The target was a DUF4440 domain-containing protein from Cytophagales, with this sequence: MTAIQEVEQLERQRFAAQISKDYAVLEKIFADDLVYTHSNGHQDSKASYIASIRAGQSRYDQVDIEALSIRPYNDERTALVNGTVRIDLGPGPDGQPLTTRIKYAVVYIKNPQGWQLVLWHAQKQAS

The starting binder was a nanobody (VHH) of 116 residues: EVQLVESGGGLVQAGGSLRLSCAASGSIFSIDIMGWYRQAPGKQRVVVASIEDDGSILYSNSVKGRFTISRDNAKNTVYLQMNSLKPEDTAVYYCWLFTESQGLYWGQGTQVTVSS

The two are predicted to dock like this:
Amino acid sequence: MTAIQEVEQLERQRFAAQISKDYAVLEKIFADDLVYTHSNGHQDSKASYIASIRAGQSRYDQVDIEALSIRPYNDERTALVNGTVRIDLGPGPDGQPLTTRIKYAVVYIKNPQGWQLVLWHAQKQAS
Amino acid sequence: EVQLVESGGGLVQAGGSLRLSCAASGSIFSIDIMGWYRQAPGKQRVVVASIEDDGSILYSNSVKGRFTISRDNAKNTVYLQMNSLKPEDTAVYYCWLFTESQGLYWGQGTQVTVSS
């Protein structure tokens, strides 16, 4: 597989693991020095982010990736990802779903063990 | 674990008012959106109002002008002031919240009954 294909597979696996609470997958994908910046500016480490998922009674039924751009650098040892996800929050007031969108950037670094996510940075979309 | 506790429901005559409150407790890191659903007998649950951490608010058309949502971010608490209540507002009202890392949570609900 190409670097783009490998990183796309990991990005999709990461979102799926957040939904299913597959901590073994999250522990493998996240680098130990991860900085996770949420759309409201709150920051987590790998440990505190996984703890937040573990603490949740998540009813996180669906995350749809609406856009995904993957750009490899450094002889395919670094990959920058820009994405947009849509999250359904339930039935809205006009029979339309209430949704929220998050634009984000991530950085993957290829180590001897494979690709790991070292940075997540989300941006809240203006309403 | 995250817990949402609604209060302030009850029985009220048409034209009356009620104030719902909902406190979130437990292992909560950051709350992006809080809100209220309602589910009337025989109907689907629908969003009544939502409020984001930046103060952005959404109302359903059926409650706009009569209901006011507010939140206290320091207390992880959301409020719904319900004025000019109608029998059509009779429902179980569920508090909910959304966090980017923890997803969606709902409470057990509080009954609001508006008599004609």

The site lay mostly on the target's strands and adjoining loops. It offered a largely nonpolar patch (Ile87, Leu89, Leu98, Thr100 and Ile102), a proline-rich stretch from Pro91 to Pro93, and a more polar region around His38, Asn40, Trp120 and Lys124. The target loop from Gly56 to Asp61 also contributed. Residues are numbered sequentially along each chain, without an antibody numbering scheme. All structures and changes in binding described here were computed, not measured.

The first candidate, Phe29Ile+Phe98Asn, was a poorer predicted binder than the starting nanobody. It removed aromatic rings from two of the binding loops, CDR1 and CDR3. Neither molecule could be placed reliably on the target, so contacts could not explain the result.

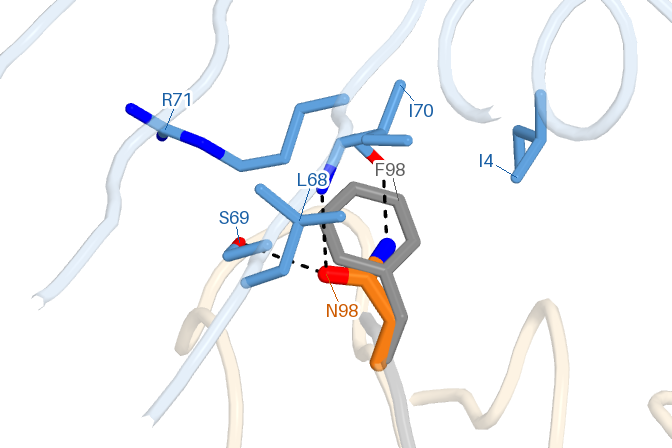
Phe98Asn near target Ile4 and Leu68 to Arg71, with the old binder overlaid on the new pose, the old side chain gray, the new one orange and target residues blue. Here and below, any dashes link polar atoms that lie close in one sampled model; some don't hold up in repeat predictions, and the text doesn't count them.

Ser50Thr+Phe98Leu+Tyr105Arg was predicted to impair binding. The binding mode remained uncertain. This candidate and the previous one both replaced binder Phe98, which hinted that its ring mattered, although neither tested it alone.

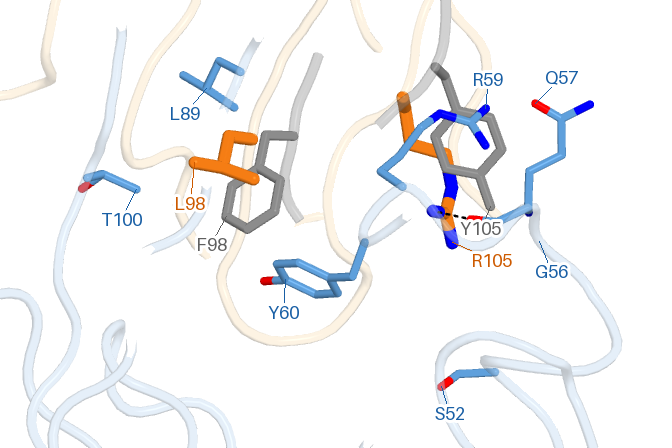
Tyr105Arg and Phe98Leu, with target residues including Arg59, Tyr60, Leu89 and Thr100.

Phe29Ser+Gln102Pro was predicted to be neutral. Proline restricts the backbone and removes an amide hydrogen, but without a dependable model of the complex there was no telling how this affected CDR3.

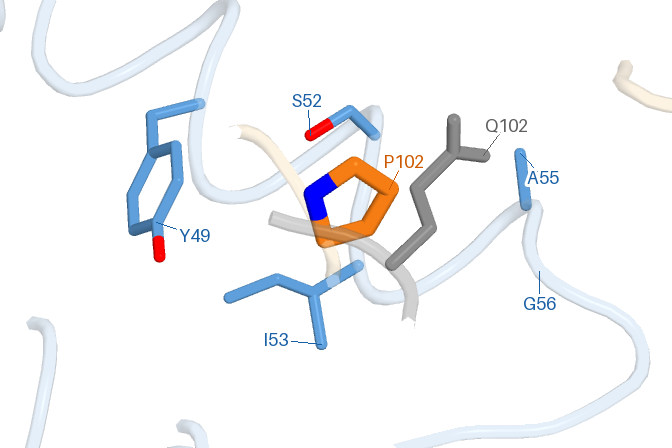
Gln102Pro beside target Tyr49, Ser52, Ile53, Ala55 and Gly56.

With Ser50Thr+Glu100Ser, predicted affinity was lower. The pair added a methyl group to CDR2 and removed a carboxylate from CDR3. The placement was again unreliable, and neither mutation could be singled out.

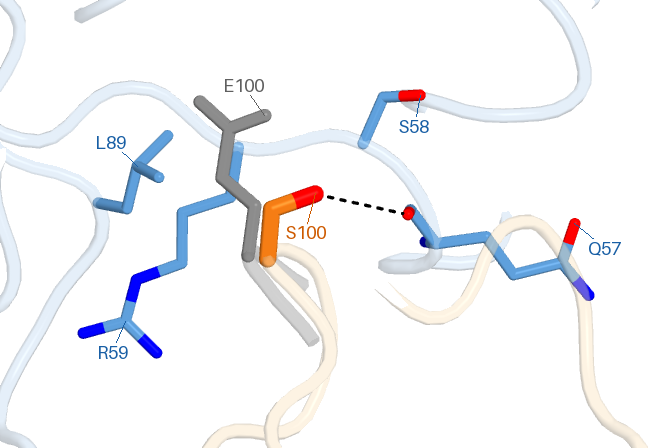
Glu100Ser near target Gln57, Ser58, Arg59 and Leu89, with the old binder overlaid on the new pose.

Phe29Ser+Ser101Val left predicted binding about the same. Making CDR1 more polar and CDR3 more hydrophobic produced no convincing complex.

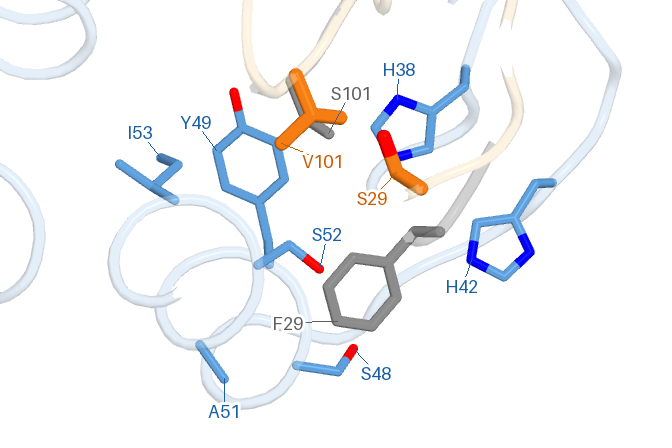
Ser101Val and Phe29Ser, with target residues including His38, His42, Tyr49 and Ser52.

Phe29Ser alone was also predicted to be neutral, matching both pairs that contained it. The ring seemed dispensable in this poorly defined complex, and the starting nanobody remained the current lead.

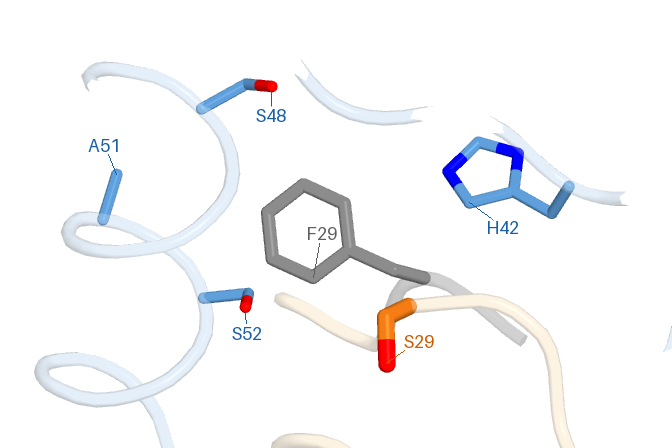
Phe29Ser beside target His42, Ser48, Ala51 and Ser52.

Thr99Ser+Gln102Leu was a better predicted binder and became the current lead. The nanobody now had a credible position on the target. Binder Ser99 grazed target Tyr60, while binder Leu102 lay lightly against target Ser52 and Gly56 to Arg59. Such faint contacts suggested that the pair helped CDR3 adopt a suitable shape more than it added packing, though their separate contributions were unknown.

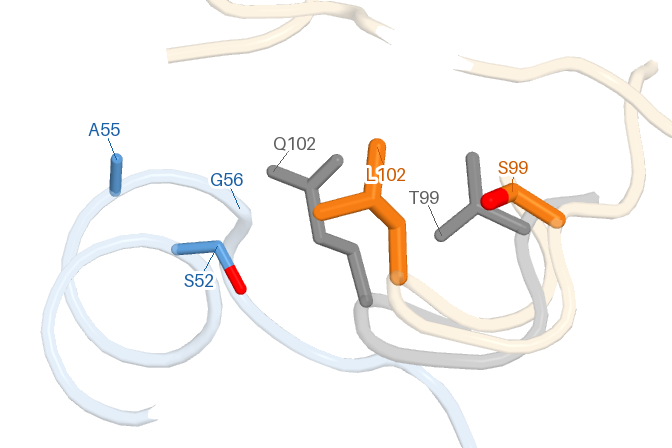
Gln102Leu and Thr99Ser, with target Ser52, Ala55 and Gly56.

Ser27Met was predicted to improve binding greatly and was carried forward. Neither serine nor methionine at this CDR1 position made a lasting target contact, so direct interactions did not explain the gain. Elsewhere, target Lys124 switched its salt bridge from binder Glu52 to binder Asp32, and binder Leu58 settled against target Leu98. The methionine may have acted indirectly, by changing how CDR1 sat.

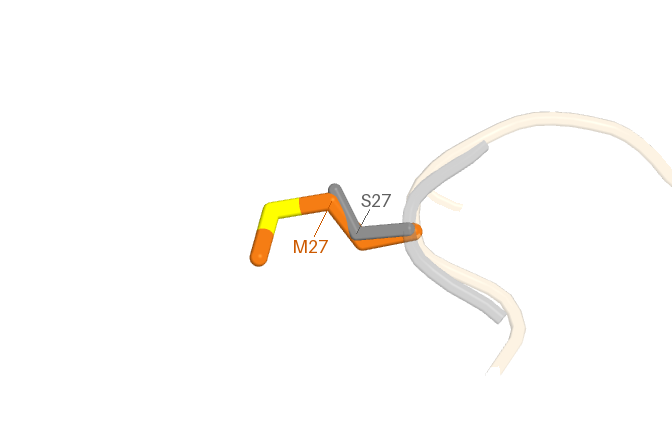
Ser27Met, with the old binder overlaid on the new pose and no target residue near enough to draw.

Phe29Ser+Tyr105Asn was expected to hurt binding. Binder Ser29 still rested on target His42, as phenylalanine had. In CDR3, Tyr105 had lain against target Arg59 and hydrogen-bonded to the backbone of target Gly56, whereas asparagine turned to target Gln57. New contacts formed with target Ala51 and Ala55, but binder Glu100 lost its hydrogen bond to target Trp120 and its packing against target Ala122. Those losses may have outweighed the gains.

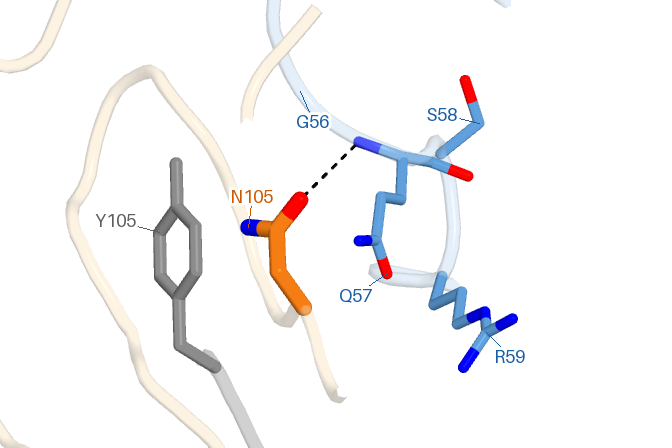
Tyr105Asn beside target Gly56, Gln57, Ser58 and Arg59.

Asp32Phe+Ser56Gln was a far poorer predicted binder than the current lead. In CDR1, the salt bridge from Asp32 to target Lys124 gave way to simple packing, while position 56 in CDR2 stayed peripheral. Binder Glu52 and Asp54 paired with the lysine instead, but binder Glu100 lost hydrogen bonds to target Tyr60 and Trp120. The bulky ring may have disturbed the wider fit in a way that replacement salt bridges could not repair.

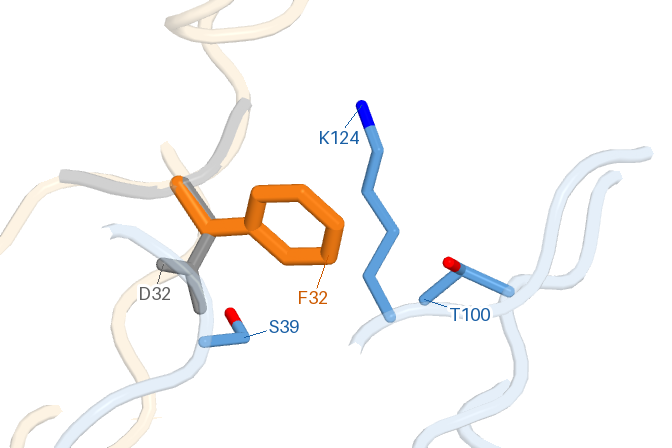
Asp32Phe near target Ser39, Thr100 and Lys124, with the old binder overlaid on the new pose.

Tyr105Glu was predicted to be strongly deleterious. Glutamate only brushed target Gly56, giving up the tyrosine's hydrogen bond there and its packing against target Arg59. Binder Ile33, Val47 and Leu58 also lost contacts with target Thr100, Pro91 and Leu98, respectively. Despite the nearby arginine, no salt bridge formed, so the carboxylate may have been costly to hold at the interface.

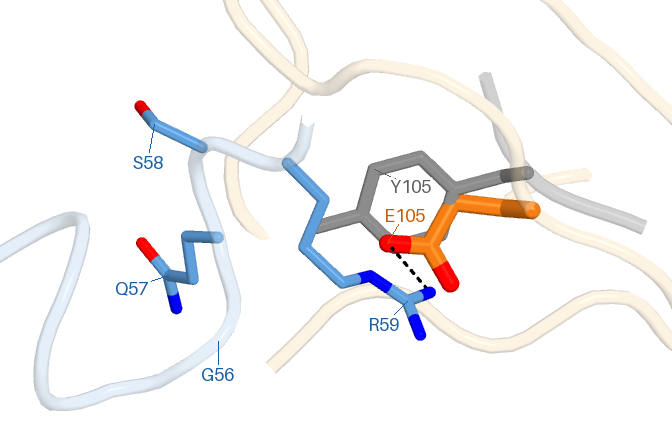
Tyr105Glu with the target stretch from Gly56 to Arg59.

Predicted affinity was much lower with Asp32Glu+Leu102Ser. Binder Glu32 kept the negative charge yet lost the salt bridge to target Lys124, a reminder that one extra methylene can alter geometry. Binder Leu102 had shared a backbone hydrogen bond with target Arg59, whereas serine bonded to the backbone of target Ser52. Binder Glu100 also lost its bond to target Trp120. Either mutation could have been responsible.

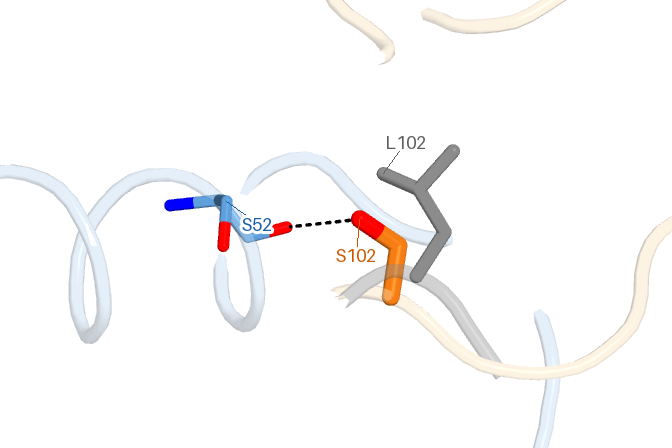
Leu102Ser near target Ser52, with the old binder overlaid on the new pose.

Ile33Trp+Ser101Gln+Gly103Tyr was predicted to impair binding severely. Binder Ile33 had rested on target Thr100, but tryptophan lay against target Leu89 and Leu98. In CDR3, Gln101 stayed against target His38 without the serine's hydrogen bond to target Asn40, and Tyr103 reached target Ser52 and Gly56. The nanobody shifted, breaking hydrogen bonds from its framework residues Tyr37 and Val47 to the target backbone. The combined bulk probably could not fit the earlier arrangement.

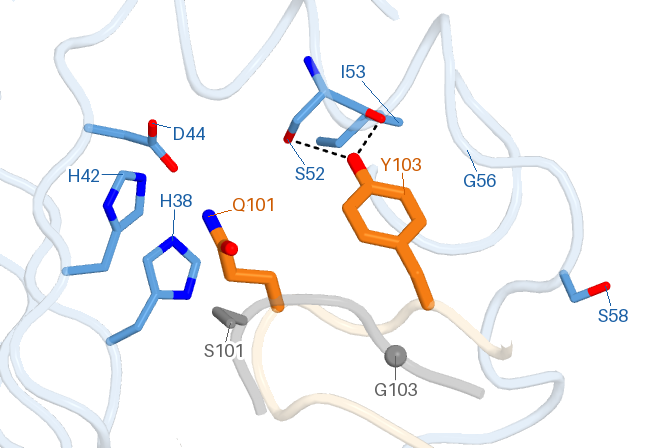
Ser101Gln and Gly103Tyr, with target residues including His38, His42, Ser52 and Gly56.

Ser50Gly+Phe98Tyr was expected to hurt considerably. Binder Phe98 had nestled among target Tyr60, Ile87, Leu89, Thr100 and Ile102, and tyrosine lost contact with both isoleucines. Its hydroxyl was plausibly a poor match for this nonpolar patch. However, binder Gly50 gave up a faint contact with target Leu98 and could have loosened CDR2, so the cause was not isolated.

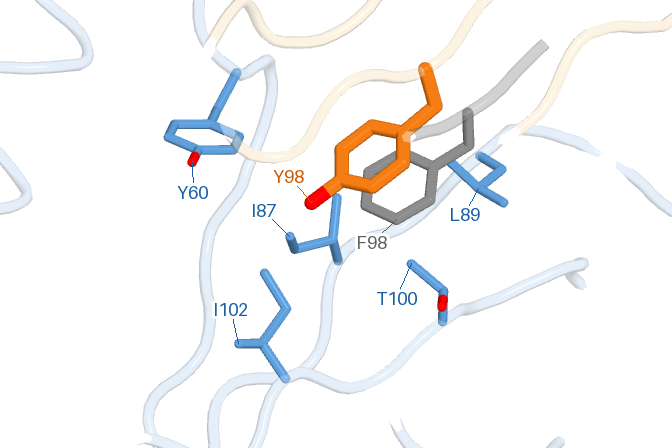
Phe98Tyr among target Tyr60, Ile87, Leu89, Thr100 and Ile102.

Glu52Asp+Ser101Gln+Tyr105Asn was predicted to be beneficial, and all three mutations entered the current lead. Binder Gln101 preserved the serine's contacts with target His38 and Asn40 and added a hydrogen bond from its backbone to target Ser58. Binder Asp52 lost the glutamate's bond to target Ser127, binder Asn105 only skimmed target Gly56 and Arg59, and binder Asp32 no longer formed its salt bridge. The new bond may have helped, but the contacts explained the gain only partly. Both Ser101Gln and Tyr105Asn had appeared in poorer candidates, which showed why a combination's outcome should not be assigned to each member.

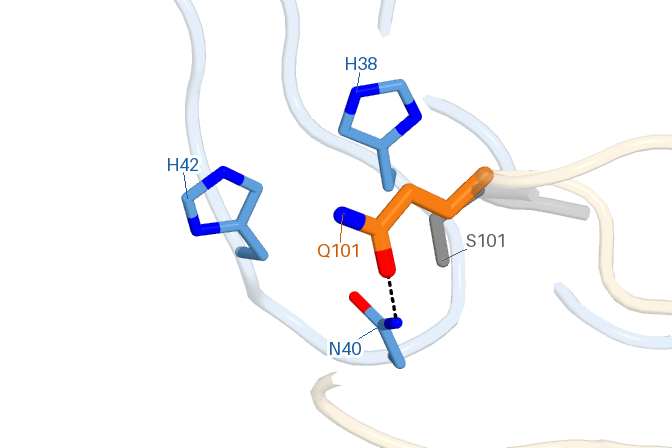
Ser101Gln beside target His38, Asn40 and His42.

Asp32Trp gave a much poorer predicted binder. The aspartate had leaned on target Lys124, and tryptophan additionally reached target Ile87, Thr100 and Ile102. The nanobody moved, however, and its Ile33, Tyr37 and Gln44 lost contacts with target Thr100, Leu89 and Pro91, respectively. Together with the phenylalanine and glutamate candidates, this suggested that binder position 32 had little room for anything larger than aspartate.

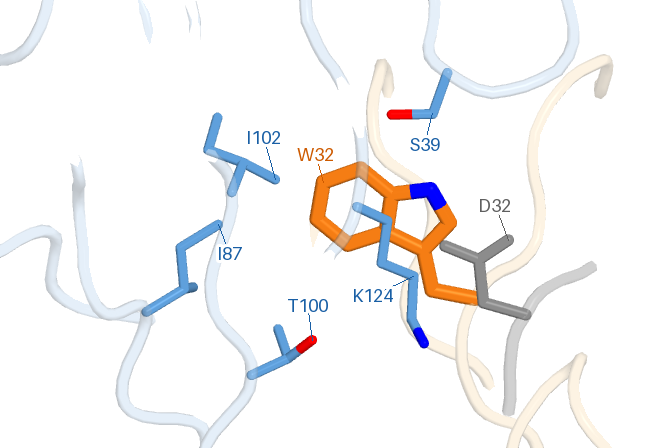
Asp32Trp with target Ser39, Ile87, Thr100, Ile102 and Lys124.

Met27Gln+Glu100Ile was predicted to be highly deleterious. Binder Glu100 had hydrogen-bonded to target His38, Trp120 and the backbone of Ser39. Isoleucine packed against target Val85 and Trp120, but its side chain could make none of those bonds, and the binding orientation changed. Losing this polar network was a likely cause. Binder position 27 had only glancing contacts before and after, yet removing the previously beneficial methionine may also have contributed.

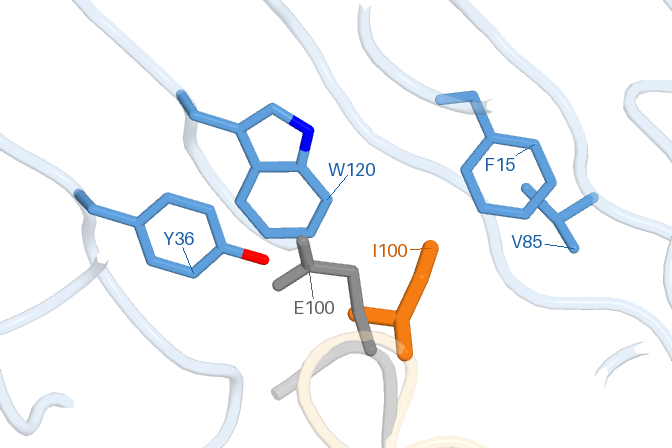
Glu100Ile among target Phe15, Tyr36, Val85 and Trp120.

With Trp96Val, predicted affinity was far lower. At the base of CDR3, Trp96 had covered target Leu89 and Leu98, while valine made no stable target contact. Binder Gln44 and Val47 also lost their packing against target Pro91. Valine was hydrophobic but apparently too short to replace the broad indole ring.

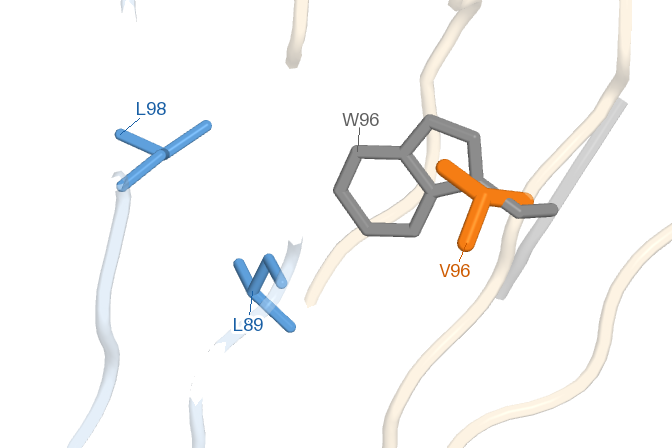
Trp96Val beside target Leu89 and Leu98.

The best design overall carried Ser27Met+Glu52Asp+Thr99Ser+Ser101Gln+Gln102Leu+Tyr105Asn. It was a far better predicted binder than the starting nanobody, with a confidently modelled interface and this sequence: EVQLVESGGGLVQAGGSLRLSCAASGMIFSIDIMGWYRQAPGKQRVVVASIDDDGSILYSNSVKGRFTISRDNAKNTVYLQMNSLKPEDTAVYYCWLFSEQLGLNWGQGTQVTVSS

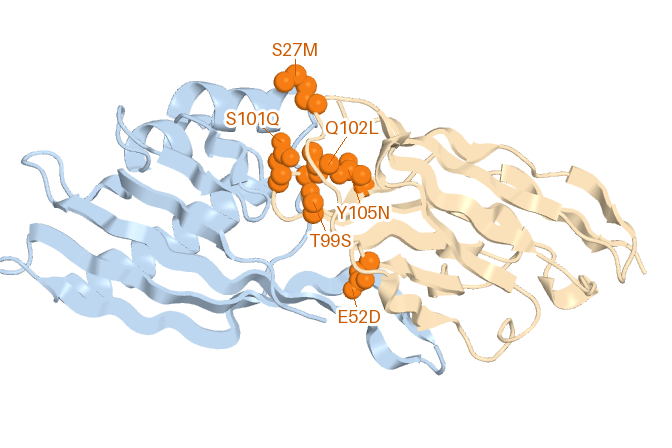
The whole final complex, with the target pale blue, the binder pale orange and side chains that differ from the start shown as orange spheres.

For this target, the predictions favored a CDR3 that combined aromatic packing with well-placed hydrogen bonds. Binder Trp96 and Phe98 supplied large nonpolar faces to the patch around target Leu89. Binder Glu100 supplied a carboxylate to target His38 and Trp120, and the polar Gln101 beside it engaged target Asn40. Binder Leu102 and Leu104 paired their backbones with that of target Arg59, so loop shape probably mattered alongside side-chain chemistry.

Around that core, the favored design kept methionine at binder position 27, compact Asp32 and aliphatic Ile33 in CDR1, and an acidic partner for target Lys124, ultimately binder Asp53. The framework also carried part of the interface, with binder Tyr37, Gln44, Val47 and Asn61 holding the target stretch from Leu89 to Asp94. The predictions argued most directly against shrinking binder Trp96, adding bulk at position 32 or placing glutamate at 105. Less directly, through combined mutations, they argued against replacing binder Phe98 or Glu100, and against large side chains that gained local contacts while displacing the rest of the nanobody.